Interviewer: The target is a STAS domain-containing protein from Sphingomonadales: MVVVFGESANIRAIEGIRTTLLEAFQLHDDLELDVSQVAEADLSFLQLIEAARKFAATEGKRIRLTAPATASLAALLDRAGILAGDPAGIDDFWLKGDVQ

The starting antibody Fv is: VH: QVQLQQSGAELVRPGASVTLSCKASGYSSGFPSIHWVKQTPVHGLEWIGTIRLETLILAYNQKFKGKAILTAGKSSSTAYMELRSLTSEDSAVYYCTGKKGDYVYWGQGTLVTVSA VL: DVVMTQTPLSLPVSLGDQASISCRSSQSHLRSNLLPYLHWYLQKPGQSPNLLIYKVSIRASGVPDRFSGSGSGTDFTLKISRVEAEDLGVYFCSQMLESLGTFGGGTKLEIK

Here is the predicted structure of the unmutated complex.
Amino acid sequence: MVVVFGESANIRAIEGIRTTLLEAFQLHDDLELDVSQVAEADLSFLQLIEAARKFAATEGKRIRLTAPATASLAALLDRAGILAGDPAGIDDFWLKGDVQ
Amino acid sequence: QVQLQQSGAELVRPGASVTLSCKASGYSSGFPSIHWVKQTPVHGLEWIGTIRLETLILAYNQKFKGKAILTAGKSSSTAYMELRSLTSEDSAVYYCTGKKGDYVYWGQGTLVTVSA
Amino acid sequence: DVVMTQTPLSLPVSLGDQASISCRSSQSHLRSNLLPYLHWYLQKPGQSPNLLIYKVSIRASGVPDRFSGSGSGTDFTLKISRVEAEDLGVYFCSQMLESLGTFGGGTKLEIK
């Protein structure tokens, strides 16, 4: 199943995002996330996606991006210190949009 | 009271696209999520996807990824579904649904007939 | 992925009979997050589906008390104590969440 985020993936949208991800994991084993439309994001969004990655791993479920993070998201990830050179495949999740 | 008013029946040719609408009324502020559902005799009711009108967050059934495109007009409280590259398998009744509290409300359905 | 399976697919009855329709989830709901979202609908001929029972067992407004829902875990049941002509049609179970939904395949209640 695919979740598509709107232009503003920030604290104002976070409850809708959280609800959608929780419900998706209740019904599906595979989630694709489309961040291609995201123009504004903040740390709350990044932390929620990282929490979803950890939850998916715990439940034996899969989560991936449909395409690599946009330049604005990559810059935010870098400023937040999340892209710190391969802690548990985090760089591959965000930056490569795994085609495999 | 809550009402979901859907657009009228569509007769279309293979390869074309069509856009269906669902206008929500009777909600207070804080617009609902609108679900789209396909009904055929063969598959029964199939969930296509959902749009959250307030945030425009979308969720799609993988089966309908690329076939259906969900959008909304927030100020008009109207959800839209575009069905692309139509084939005879897209001939169906399409419903929108939405929740208010614990109740689920259904639109009247839109018949789409794809005919060569 | 969660699949909702209804049985029977067709249920022929005489008026006044008791009817029972089963809905089974492919995943255990012992984590219990999905029970509040299990609903039943009746679709009469030529109509859209209408809510009949929500949250497993609560009748929607205007639904007669001859309809009852029950169940827990993965198994859910809709019962009609005395079938009337207006009860004929297709019954669906579903889990309708805020952002997602899934449906059973339907059970047609029809006259013998």

Designer: All structures and binding changes here are computed predictions, not measurements.

Interviewer: In which direction does H:R52G push binding, with each chain numbered sequentially?

Designer: Downward, in the prediction. H:R52, in the heavy chain's CDR-H2 loop, rests against target G16, and glycine has no side chain to do that. Light-chain L:H29 gains a hold on target Q26, but H:T55 leaves target A13, so weaker packing along that helix is a plausible cause.

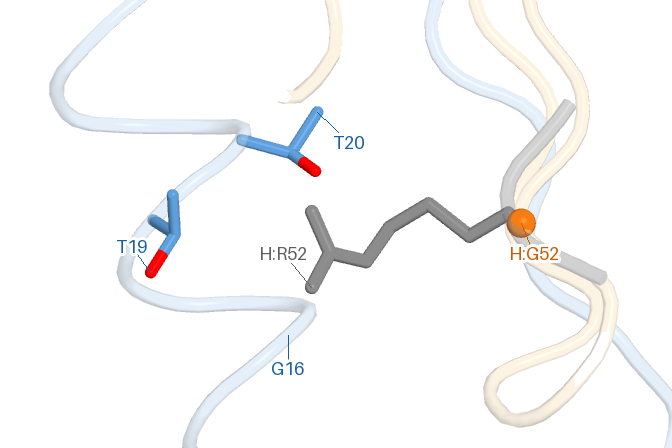
H:R52G beside target G16, T19 and T20, with the old side chain gray, the new residue orange and the target blue. The close-ups each come from a single predicted structure, whose polar contacts are dashed; the text counts only contacts that most of the models share.

Interviewer: Tell me what L:L97F with L:S99L does to affinity.

Designer: It lowers predicted affinity. In CDR-L3, phenylalanine adds target Q26 to leucine's contacts with E23 and L27, but L:L99 cannot make serine's hydrogen bond to target T20. CDR-H2 also loses some packing. Either mutation could be responsible.

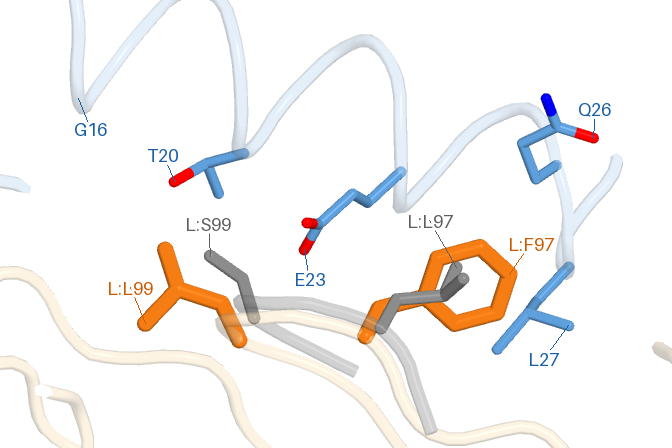
L:L97F and L:S99L with target T20, E23, Q26 and L27.

Interviewer: Is the candidate with H:L58F and L:S99T a stronger binder?

Designer: No, it's predicted to be weaker. H:F58 keeps the backbone hydrogen bond and packing with target V4, while L:T99 keeps the bond to target T20 and adds one to E23. Those contacts don't explain the drop, though elsewhere H:Q62 loses target M1 and L:E98 loses target T19.

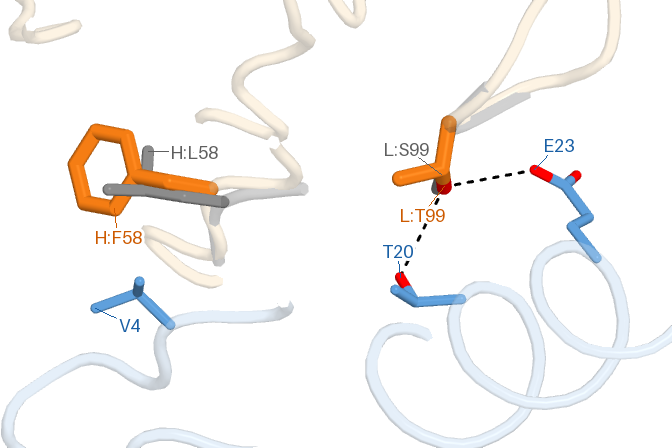
H:L58F and L:S99T with target V4, T20 and E23.

Interviewer: Which way does L:E98N move binding?

Designer: Nowhere much; modelled binding stays put. Asparagine trades packing against target T19 for a hydrogen bond to E23, and L:R31 loses its salt bridge to target E59. The backbone bond to E23 survives, and may matter more than this side chain.

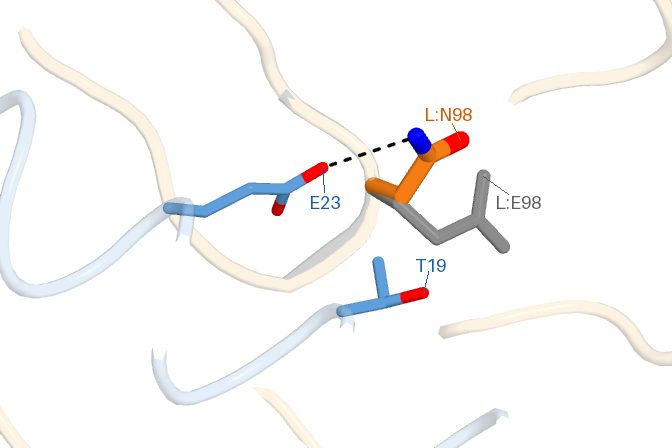
L:E98N with target T19 and E23.

Interviewer: What does L:L97V do to affinity?

Designer: It lowers the computed affinity. Leucine spans target E23 and L27, a helical turn apart, whereas the shorter valine reaches only E23. Lost reach is a likely reason, although contacts shift elsewhere too.

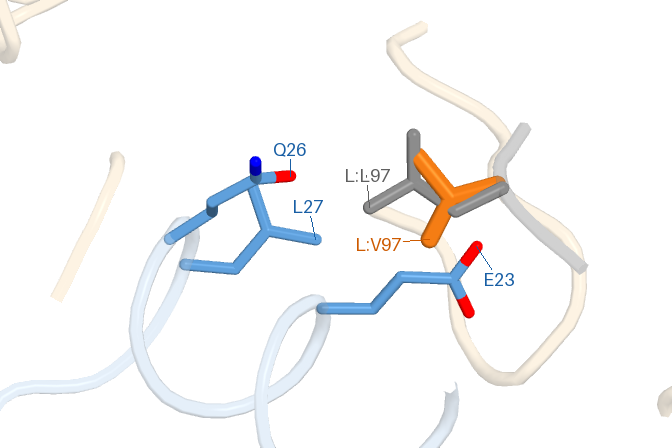
L:L97V with target E23, Q26 and L27.

Interviewer: Do H:R52L and H:I57D make a stronger binder?

Designer: No, a far weaker one is predicted. H:L52 only grazes target G16 and T20. H:D57 gives up isoleucine's packing against target G16, I17 and T20, and hydrogen-bonds to the G6 backbone instead. A charge probably suits that largely nonpolar patch poorly, but I can't separate its effect from losing the arginine.

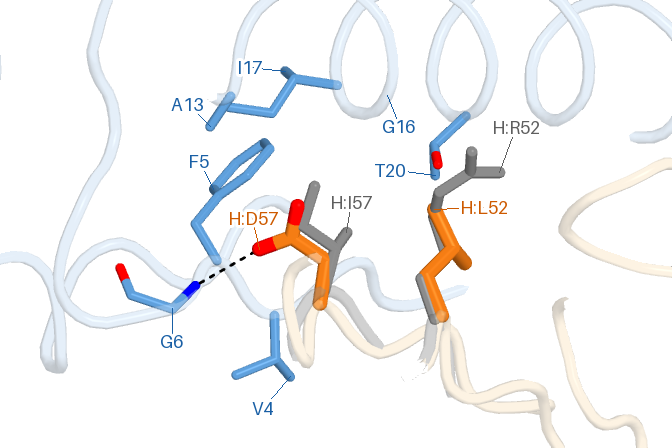
H:R52L and H:I57D with target G6, G16, I17 and T20.

Interviewer: In which direction do H:T55S and L:G101A push binding?

Designer: Upward, by prediction, so this candidate becomes the parent. H:S55 loses threonine's contact with target A13 and just brushes G6, while neither L:G101 nor L:A101 has a lasting target contact. The contacts don't explain the gain. Alanine might stiffen CDR-L3, but that is conjecture, and either mutation could matter.

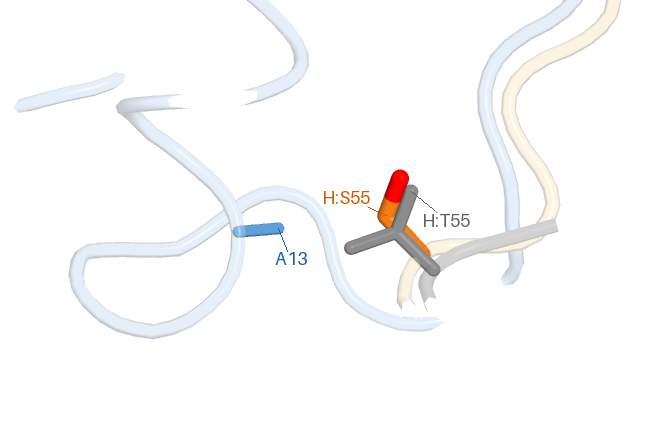
H:T55S with target A13.

Interviewer: Tell me what H:L56Y does to affinity.

Designer: It leaves expected affinity about the same, so the parent stays. Leucine skims target V4 and G6; with tyrosine, the backbone hydrogen-bonds to that of G6. The ring itself finds no steady partner, which may be why it adds little.

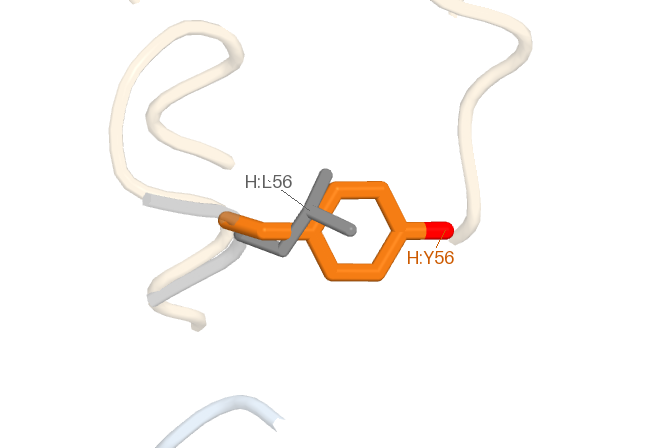
H:L56Y, with no target residue near enough to be drawn.

Interviewer: Is the candidate with L:L97W and L:S99D stronger?

Designer: No, it's modelled as weaker. L:L97 packs against only target E23 in this parent, and tryptophan adds Q26 and L27. L:D99 preserves the hydrogen bond to target T20 but puts a negative charge beside E23. Repulsion may outweigh the added packing, though the bulky tryptophan could also contribute.

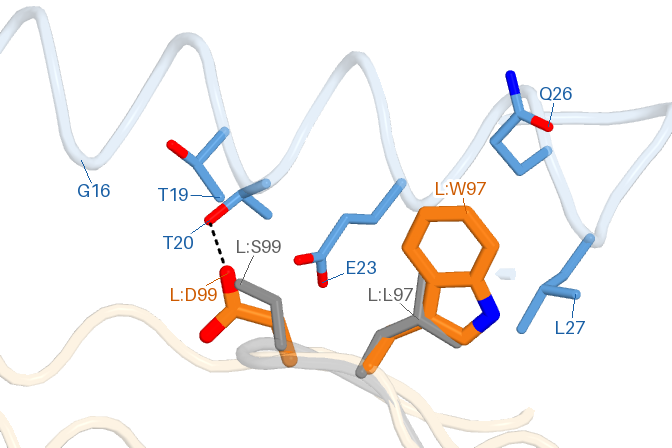
L:L97W and L:S99D with target T20, E23, Q26 and L27.

Interviewer: Where do H:L56W and L:Q27M take binding?

Designer: Predicted binding holds about level, and neither is kept. Both original residues only graze the target. H:W56 now lies against target G6 with a backbone hydrogen bond, and L:M27, in CDR-L1, meets target L27. Extra contact at these margins seems to buy little.

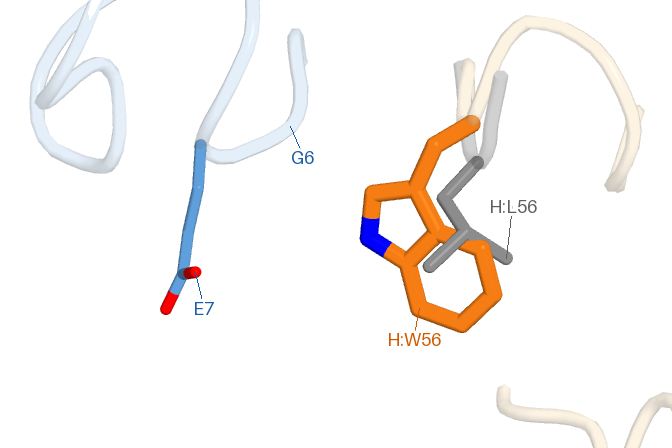
H:L56W with target G6 and E7.

Interviewer: What does L:L100V do to affinity for the target?

Designer: It raises predicted affinity and joins the parent. Valine keeps leucine's partners, target M1, E23, A24 and L27, where the first strand meets the helix. Nearby, L:L97 gains packing against target Q26 and L27. I infer that the smaller hydrophobic side chain lets CDR-L3 settle more snugly.

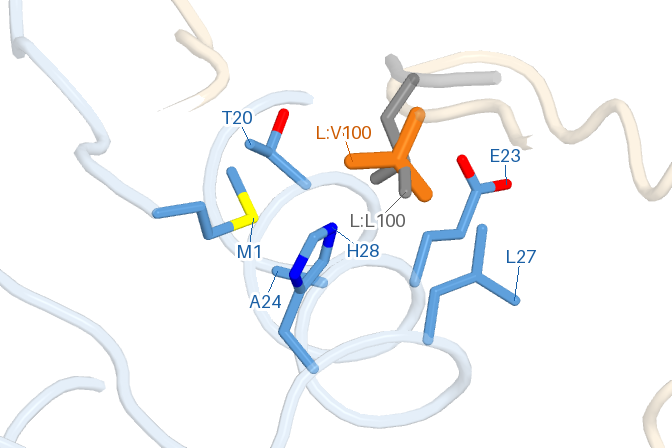
L:L100V with target M1, E23, A24 and L27.

Interviewer: Is the H:L58P and L:L97I candidate a stronger binder?

Designer: No, it's computed to be far weaker. Both positions keep their contacts, H:P58 with target V4 and L:I97 with target E23, Q26 and L27. Elsewhere new salt bridges form, but H:I57 leaves target T20 and L:D1 loses its hydrogen bonds to target D29. Proline lacks an amide hydrogen and restricts the backbone, so it may strain the strand pairing, though isoleucine's share is unknown.

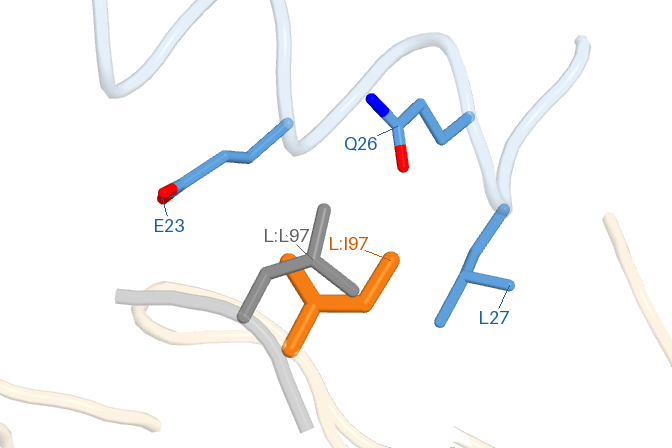
L:L97I with target E23, Q26 and L27.

Interviewer: Which way do H:I57V and H:L58V push binding?

Designer: Upward in the prediction, and both carry forward. H:V57 keeps target I17 and T20 and exchanges G16 for F5. H:V58 stops packing against target V4 but retains the backbone bond. Meanwhile H:R52 meets target T19, H:S55 meets target A13, and H:K65 forms a salt bridge with target D34. Valine favors an extended backbone, which may suit pairing with the target strand, but the credit belongs to the pair.

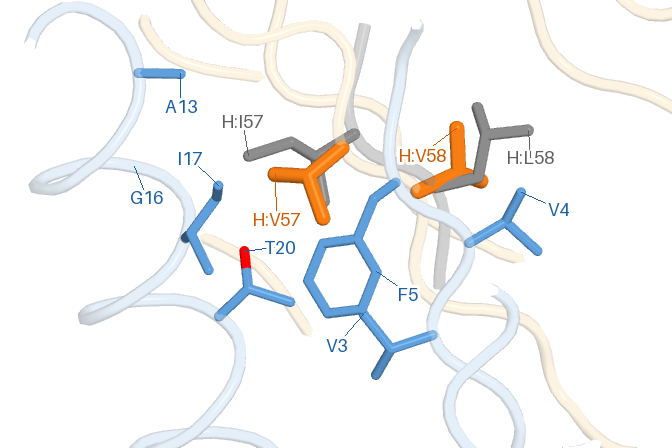
H:I57V and H:L58V with target V4, F5, I17 and T20.

Interviewer: Tell me what L:N33H with L:S99Y does to affinity.

Designer: It lowers modelled affinity sharply. L:H33 loses asparagine's faint touch on target Q26. L:Y99 spreads over target T19, T20 and E23 but forfeits the hydrogen bond to T20, and CDR-H2 loses packing against target A13, I17 and T19. The large ring may be wedging the helix away, though it isn't tested alone.

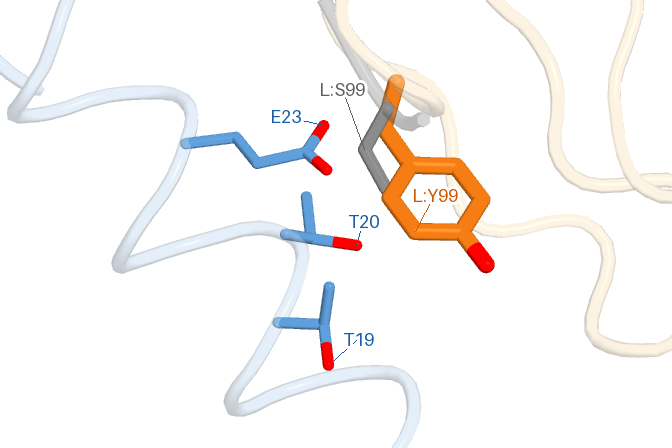
L:S99Y with target T19, T20 and E23.

Interviewer: Is the L:T102Q candidate a stronger binder?

Designer: No, it's expected to bind about as well, so the parent stands. Glutamine rests against target L27, which threonine hardly reaches, but L:L97 loses target Q26. The changes may cancel.

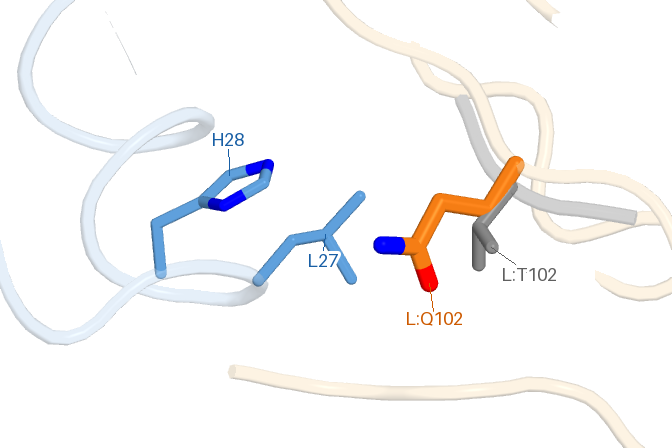
L:T102Q with target L27 and H28.

Interviewer: In which direction does L:L30V push binding?

Designer: Neither way, as predicted binding hardly changes, and it isn't kept. Leucine, in CDR-L1, only brushes target Q26 and valine makes no lasting contact, so there is probably little to lose.

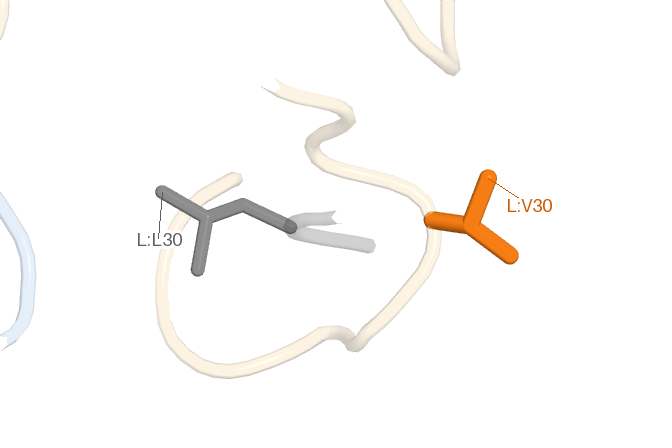
L:L30V, with the old binder laid onto the new pose and no target residue close enough to draw.

Interviewer: Which design is best overall?

Designer: The one carrying H:T55S, H:I57V, H:L58V, L:L100V and L:G101A. It has a confidently modelled interface and is predicted to bind far better than the start: VH: QVQLQQSGAELVRPGASVTLSCKASGYSSGFPSIHWVKQTPVHGLEWIGTIRLESLVVAYNQKFKGKAILTAGKSSSTAYMELRSLTSEDSAVYYCTGKKGDYVYWGQGTLVTVSA VL: DVVMTQTPLSLPVSLGDQASISCRSSQSHLRSNLLPYLHWYLQKPGQSPNLLIYKVSIRASGVPDRFSGSGSGTDFTLKISRVEAEDLGVYFCSQMLESVATFGGGTKLEIK

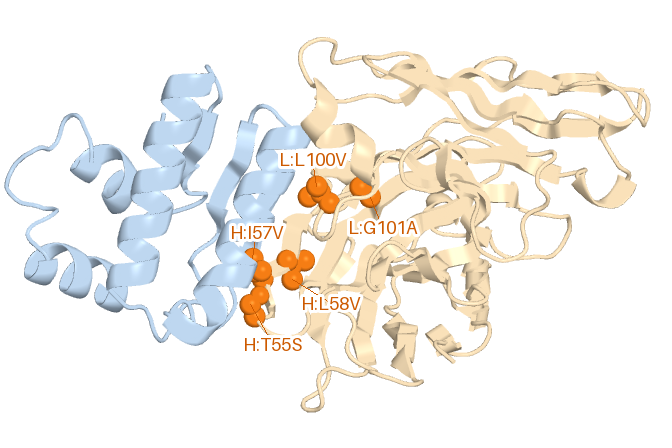
The whole final complex, with the target pale blue, the binder pale orange and side chains that differ from the start as orange spheres.

Interviewer: What does this target want from a binder?

Designer: The predictions favor backbone pairing along its first strand and compact side chains against the neighboring helix. H:V58 and H:Y60 pair with target V4 and V2, while H:K65 offers a positive charge to target D34. A small hydrophobic residue, H:V57, fits among target F5, I17 and T20, and the long H:R52 covers target G16 and T19.

On the light chain, they favor leucine's reach at L:L97, a small hydroxyl at L:S99 for target T20, and a compact hydrophobic side chain at L:V100. The backbones of L:E98 and L:S99 hold target E23, while L:D1 and L:V2 grip the stretch from target L27 to D29.

They disfavor stripping the side chain from H:R52 or shortening L:L97. On the evidence of paired mutations only, they also argue against aspartate in place of H:V57, proline or phenylalanine in place of H:V58, aromatic rings in place of L:L97, and anything larger or acidic in place of L:S99. Simply adding contact with a bigger side chain brings no predicted gain in these candidates.